# Substitutions in a nanobody against a DUF4298 protein

## Starting design

The starting design was a 115-residue nanobody set against a mostly helical surface of a DUF4298 domain-containing protein from Bacteroidota.

Target sequence, possibly one domain of the protein: MSKEKEILEIERIKESLEYHFDKYKEYKSDAKNASRKKDRDRASDNMVTHAKFIENELYNPLVNSTISNGGQFQFESFWRYVESDLPDYLSKIEALLDQQKSEEEEKKD

Starting nanobody: EVQLVESGGGLVQAGESLRLSCAASGSDFPIFGVGWYRQPPGKQREGVAAITLADNLLYAESVKGRFAISKANAKNTVYLQMNSLRPEDTAVYYCKVSLPGEDYWGQGTQVTVSS

Predicted starting complex, target first:
Amino acid sequence: MSKEKEILEIERIKESLEYHFDKYKEYKSDAKNASRKKDRDRASDNMVTHAKFIENELYNPLVNSTISNGGQFQFESFWRYVESDLPDYLSKIEALLDQQKSEEEEKKD
Amino acid sequence: EVQLVESGGGLVQAGESLRLSCAASGSDFPIFGVGWYRQPPGKQREGVAAITLADNLLYAESVKGRFAISKANAKNTVYLQMNSLRPEDTAVYYCKVSLPGEDYWGQGTQVTVSS
């Protein structure tokens, strides 16, 4: 995969994480607070769906080594801390993008 | 509130096998992750094996090829098959389940491997 294609894929991953995290938080709130059990169950199912997308993106090799340095991320403990840790992961991915874009521009010049 | 019941620990000789079980009950949310941790004598608790929400299997490097994690969805039970046990596998083994924002731990089961 070319460096330009990798940059585009990392950008896709970041945008996907932002979207699915917003939806995850929305449905988690609904799963807890909806007045009817049917609505709580539906929200819970939607919450799980978005959580699975988040997990799959975080395991993508293009970003995983940047955000995972052993321990808690590699063992299912991530979900205990997801709401505090995901913003930090997004910041790390943004820094990775900035580094990759700078390196690519230098090579073109 | 989630309740965890662990079993299967004991004293075995090096090279032998054990199978640990952990049954979970009482959760109002879907369980997002299940795993096994261990605390060797005089050391900090460390991760051993896990199954993530998307069914990724995770193993500590020291147990790869010897341990296998699995689950029985109908029983809400997770297992750890431990083969080719070594004295350094001696530890209290804990199961853990993760929900959004919360972890629940079992009471632990002792595994002792003599040389």

All complexes were modeled, and the binding outcomes are predictions drawn from them, not measurements. Numbering is sequential along each chain and follows no antibody scheme.

In CDR1, F32 lay among target Y24, M47, V48, A51 and W79, while F29 met target A31 and K32. In CDR2, L53 rested against target A51, K52 and W79, and T52, N56 and the backbones of L53 and A54 hydrogen-bonded to target E55. In CDR3, P100 met target K28 and M47, the G101 backbone bonded to that of target W79, and D103 formed a salt bridge with target R80.

Each trial was built on and compared with the best design so far, called the reference. Substitutions were carried forward only where stated.

## Trial 1: L53F

With L53F, predicted binding deteriorated sharply relative to the reference. The phenylalanine still met target A51 and K52, but lost leucine's contact with target W79 and its backbone hydrogen bond to target E55. The ring was probably too bulky for this site.

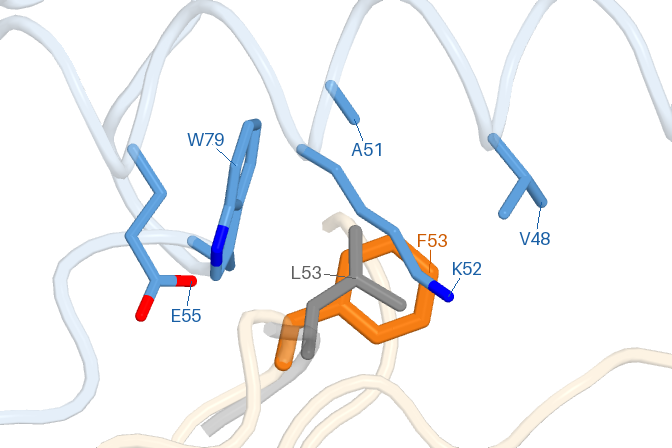
L53F, with the old side chain gray, the new one orange, and target A51, K52, E55 and W79 blue. Only one of the repeated predictions is pictured each time, with dashes for its possible hydrogen bonds; the text counts only contacts that most of the models share.

## Trial 2: A50M+E102T+D103E

The change A50M+E102T+D103E tightened the binder's predicted hold. E103 kept the salt bridge to target R80 and, perhaps through its longer reach, hydrogen-bonded to target S77, which binder K96 released. Position 50 exchanged target F75 for a faint contact with target F73, T102 stayed peripheral, and framework Y37 gained target E76. No substitution could be credited alone, and all three entered the new reference.

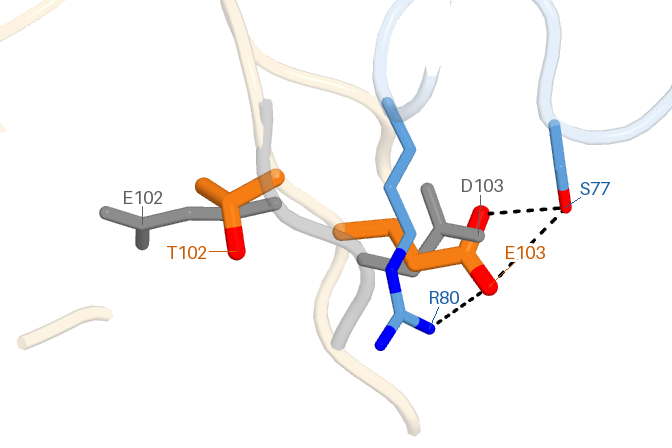
D103E and E102T beside target S77 and R80.

## Trial 3: F32V+Y59P

The F32V+Y59P variant was predicted to bind far worse. Of the ring's former partners, valine reached only target W79, suggesting an underfilled hydrophobic patch. Binder Y59 had only grazed target F73, but proline there may also have strained the backbone.

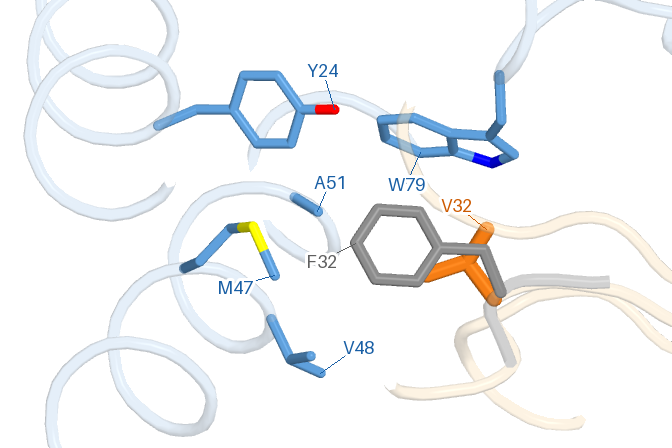
F32V with target Y24, M47, V48, A51 and W79.

## Trial 4: A54S+P100W

The A54S+P100W variant's modeled engagement faded greatly. S54 added hydrogen bonds to target E55, N56 and the K52 backbone, and W100 extended to target K32. However, binder F29 lost target A31 and binder F32 lost target A51, so the new contacts may have come at the expense of CDR1's fit.

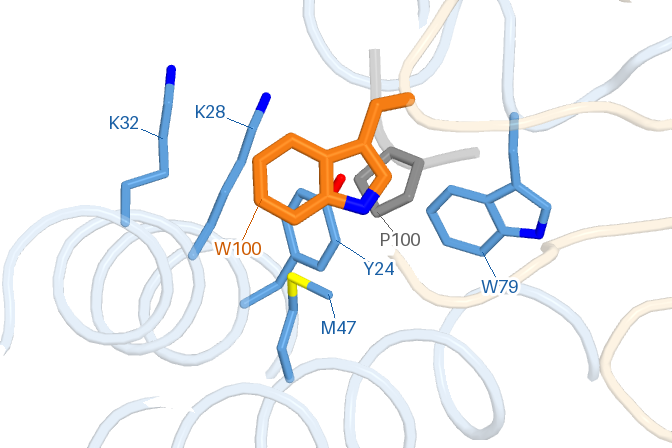
P100W with target K28, K32 and M47.

## Trial 5: F32L+T102P

For F32L+T102P, computed binding deteriorated steeply. Leucine retained target V48 and W79 but not Y24, M47 or A51, and P102 made no lasting contact. The binder shifted, and its P30 left target M47 and V48. Hydrophobicity alone may not replace a broad, flat ring, although the proline could have contributed.

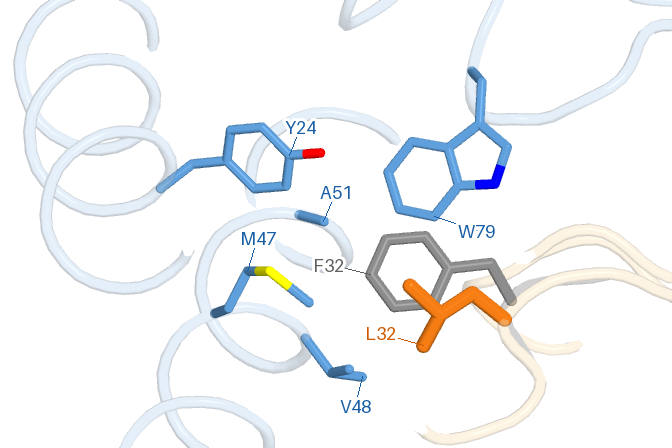
F32L among target Y24, M47, V48, A51 and W79.

## Trial 6: L53N+L58D+P100L

The change L53N+L58D+P100L left the predicted hold much looser. The variant could not be placed reliably, so its contacts were unknown. Polar groups had replaced L53, formerly against target A51, K52 and W79, and L58, formerly against target F73, plausibly sacrificing nonpolar packing.

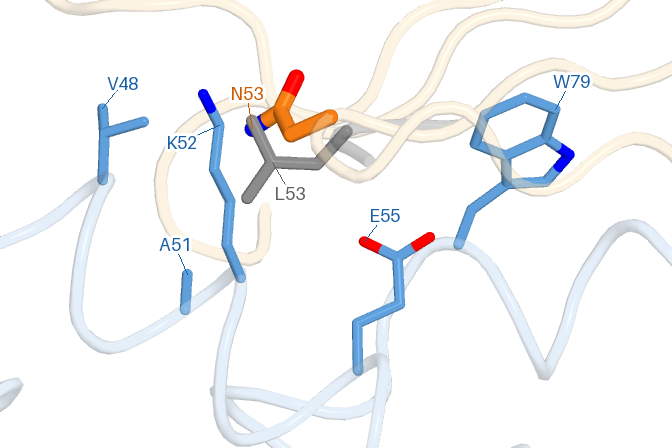
L53N with target A51, K52, E55 and W79.

## Trial 7: P100A+T102S

The P100A+T102S variant was expected to bind much worse. Where proline had nestled against target K28 and M47, alanine only brushed target Y24 and K28. Position 102 lost its marginal contact with target R80. Proline may have supplied both a close fit and a stiffer CDR3.

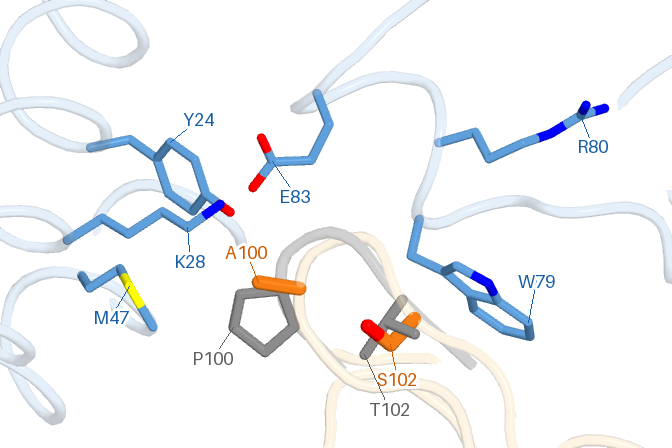
P100A and T102S with target Y24, K28, M47 and R80.

## Trial 8: F32R+S98I

The F32R+S98I variant's predicted engagement fell away steeply, and no dependable arrangement emerged. S98 had only skimmed target W79, so the likelier cause was a charged arginine in the largely nonpolar site of F32.

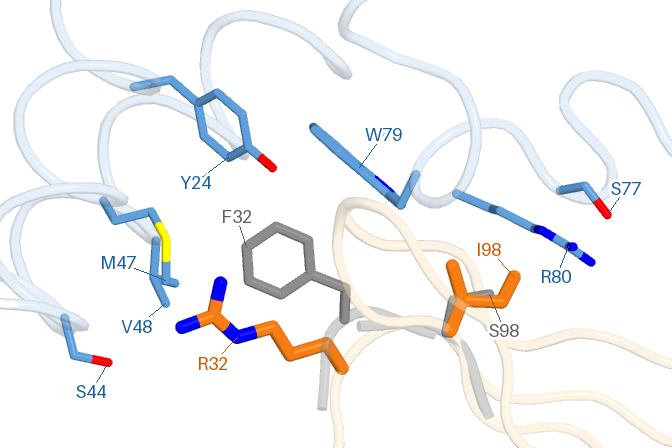
F32R and S98I laid onto the earlier design's pose, near target Y24, M47, V48 and W79.

## Trial 9: T52S+Y59Q

With T52S+Y59Q, predicted binding persisted about unchanged. Serine preserved the hydroxyl and the hydrogen bond to target E55 and also met target F75, while Q59 made no stable contact. Binder L53 gained target V48 but lost target W79 and its backbone bond to target E55. Gains and losses apparently balanced, and the reference stood.

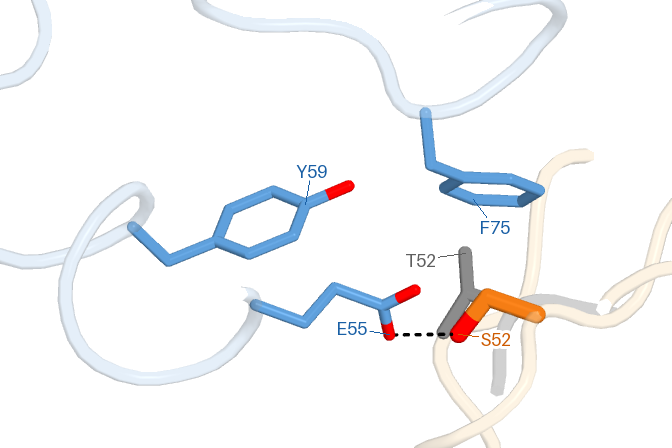
T52S beside target E55, Y59 and F75.

## Trial 10: L99F

The change L99F made the computed hold tighter. Both side chains only grazed target W79 and R80, so direct contacts did not explain the result. Elsewhere, binder F29 moved from target A31 to M47, T52 settled against target E55, and K96 regained target S77, while P30 eased off target M47 and V48. This variant became the reference.

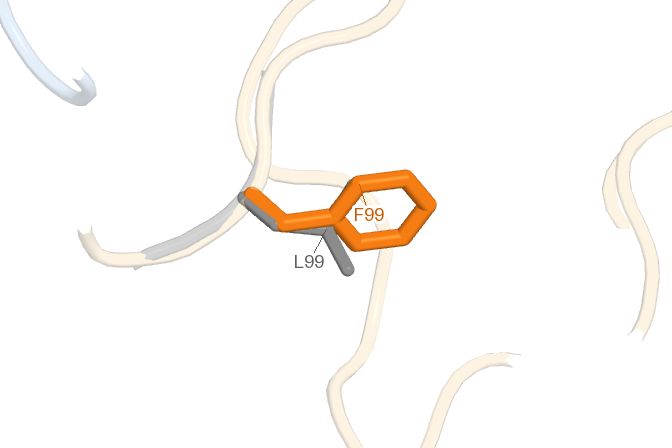
L99F, with no target residue close enough to be drawn.

## Trial 11: P30R

The P30R variant was predicted to bind worse. Arginine lay more firmly against target V48 than proline had, but binder K96 lost its bond to target S77. Giving up proline's restraint on CDR1 may have outweighed the added contact.

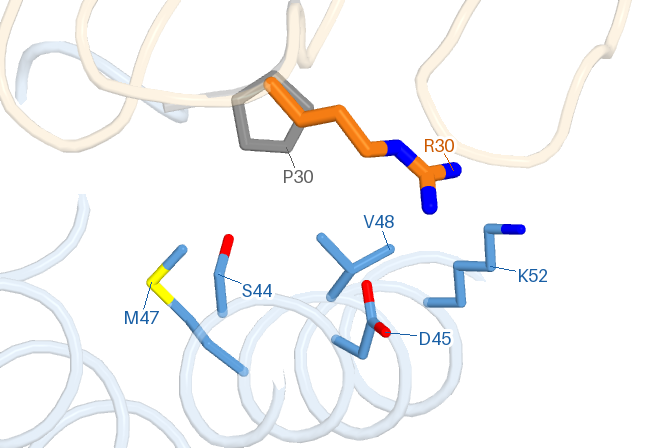
P30R near target S44, M47 and V48.

## Trial 12: L53Y

The L53Y variant's modeled engagement faded severely, leaving no trustworthy placement. Together with L53F, this suggested that the space between target A51, K52 and W79 accommodated leucine better than an aromatic ring.

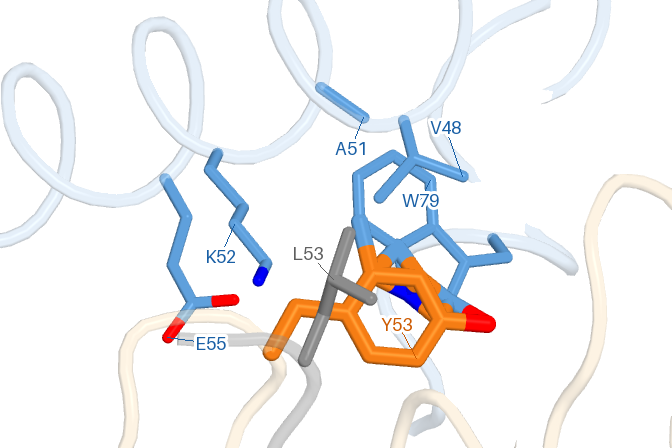
L53Y with target A51, K52, E55 and W79.

## Trial 13: M50I+F99D+P100W

For M50I+F99D+P100W, predicted binding deteriorated greatly. The binder shifted: position 50 moved from target F73 to F75, D99 had no steady partner, and position 100 traded target K28 for S44. Binder F32 lost target Y24 and A51. As in trial 4, tryptophan at 100 accompanied poorer CDR1 packing, though neither trial isolated it.

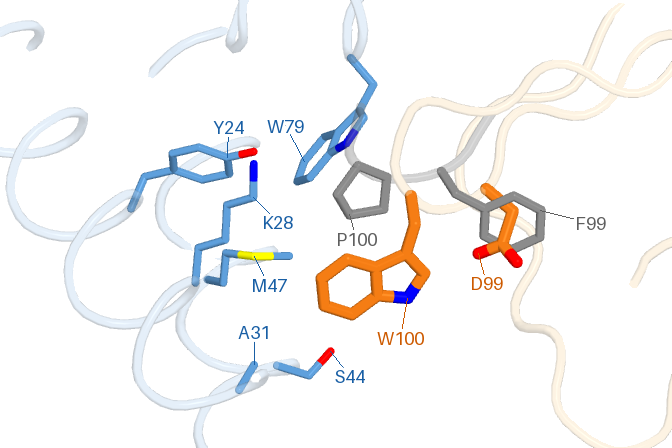
P100W and F99D with target K28, S44, M47 and W79.

## Trial 14: F32V+N56D+T102M

The change F32V+N56D+T102M made the expected hold far looser, and the complex was too uncertain for contacts to be read. Valine again removed the ring at 32, while aspartate put a negative charge where binder N56 had bonded to the acidic target E55. Either could have been costly.

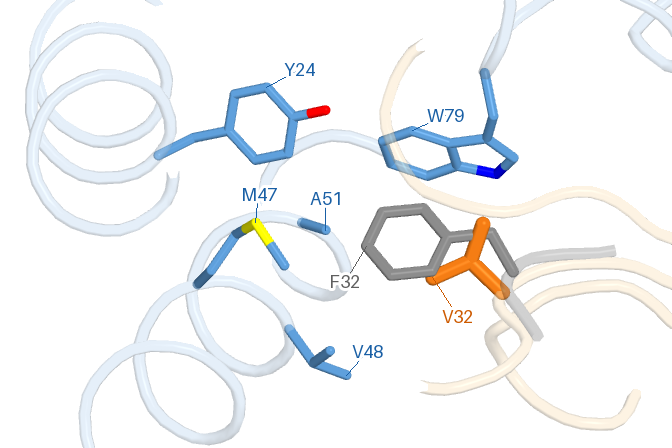
F32V near target Y24, M47, V48, A51 and W79.

## Trial 15: F32T+A54N+F99Y

The F32T+A54N+F99Y variant was computed to bind far worse. Threonine kept only target W79, and Y99 remained marginal. N54 added hydrogen bonds to target E55 and the target K52 backbone, but binder N56 lost its own to target E55. The new polar contacts apparently could not offset the missing ring.

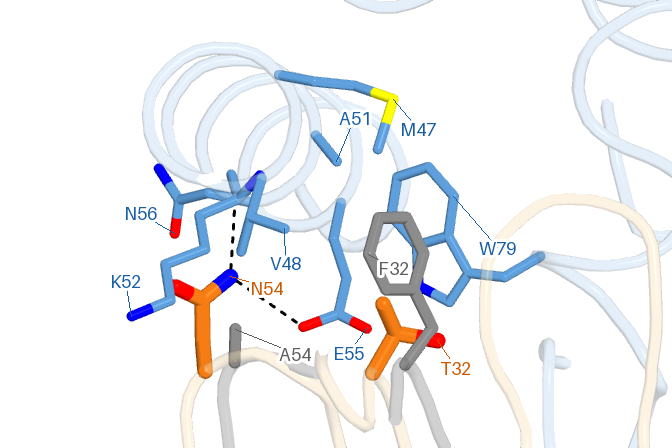
F32T and A54N with target K52, E55 and W79.

## Trial 16: F29L+N56R

The F29L+N56R variant's predicted engagement intensified. R56 replaced asparagine's hydrogen bond to target E55 with a salt bridge, bonded to target N56 and stayed against target Y59. Position 29 gave up target M47 and only brushed target A31 and K32, while binder P30 returned to target M47 and V48. Charge pairing was a plausible cause but was not isolated, and both substitutions entered the reference.

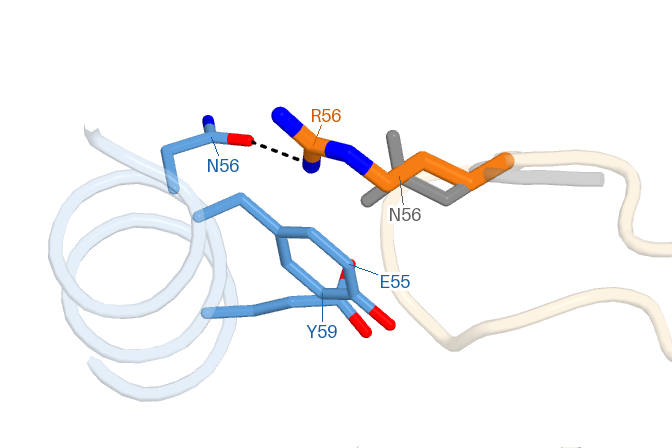
N56R beside target E55, N56 and Y59.

## Trial 17: L53R+K96A

With L53R+K96A, predicted binding deteriorated sharply, and no reliable complex was found. K96 had been only loosely in touch with target E76 and S77, so a long, charged side chain in leucine's niche seemed the larger problem.

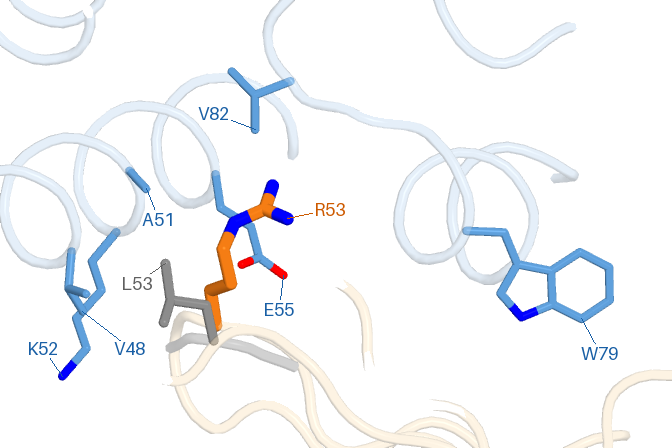
L53R with target A51, K52, E55 and W79.

## Trial 18: F32Y+L53I

The change F32Y+L53I greatly loosened the modeled hold. Tyrosine retained only target V48, and isoleucine exchanged target A51 for F78. Binder P30 and P100 also lost contacts. These modest substitutions both faced target A51 and W79, suggesting little tolerance for altered shape there.

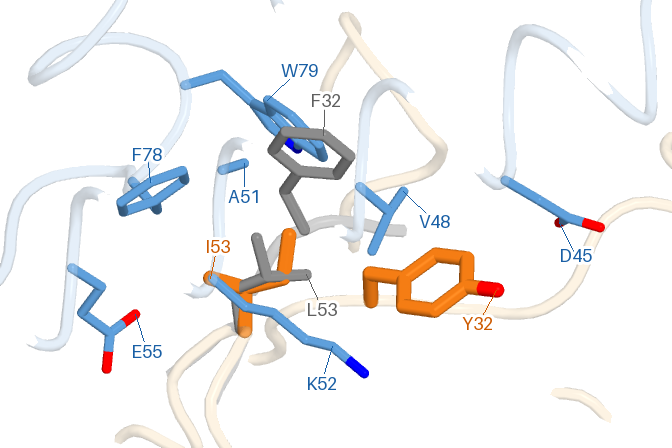
L53I and F32Y with target V48, A51, F78 and W79.

## Trial 19: F32H+L53V

The F32H+L53V variant was predicted to bind worse. Histidine stayed against target Y24 and W79 and hydrogen-bonded to the former, but lost target M47, V48 and A51. Valine preserved leucine's partners, although binder A54 lost its backbone bond to target E55. The smaller, polar ring may have been only a partial replacement.

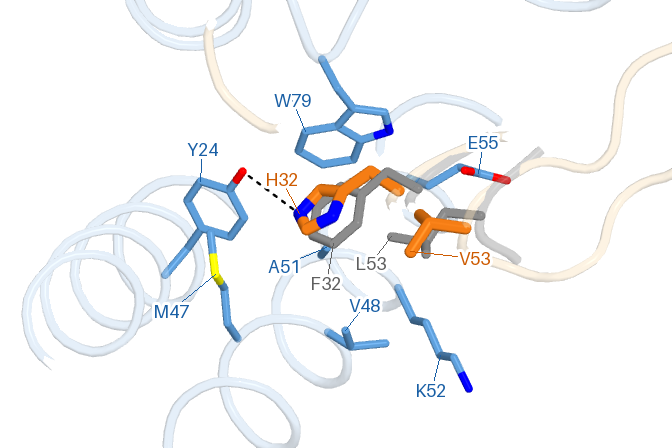
L53V and F32H with target Y24, A51, E55 and W79.

## Final design

The best design, from trial 16, carried F29L+A50M+N56R+L99F+E102T+D103E. It was predicted to bind far better than the start, with a confidently modeled interface.

Final sequence: EVQLVESGGGLVQAGESLRLSCAASGSDLPIFGVGWYRQPPGKQREGVAMITLADRLLYAESVKGRFAISKANAKNTVYLQMNSLRPEDTAVYYCKVSFPGTEYWGQGTQVTVSS

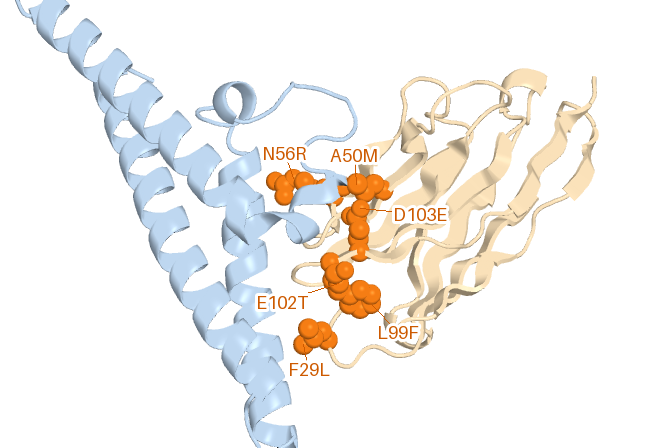
The whole final complex, with the target pale blue, the binder pale orange and side chains differing from the start as orange spheres.

## What the target wants from a binder

The predictions favored a closely fitted nonpolar core, with binder F32 spanning target Y24, M47, V48, A51 and W79, and binder L53 beside it. Every variant that altered either fared worse, though only position 53 was changed alone. They also favored proline at binder positions 30 and 100, and phenylalanine at 99 for reasons that remained unclear.

Around this core, the favored designs matched the target's charges: arginine at 56 faced target E55, and glutamate at 103 faced target R80 and S77. They kept the backbone bond between binder G101 and target W79, and either threonine or serine at 52 could bond to target E55.

The predictions argued against aromatic or charged residues at 53, smaller or more polar ones at 32, and replacing P100. Extra hydrogen bonds did not rescue variants that lost core packing.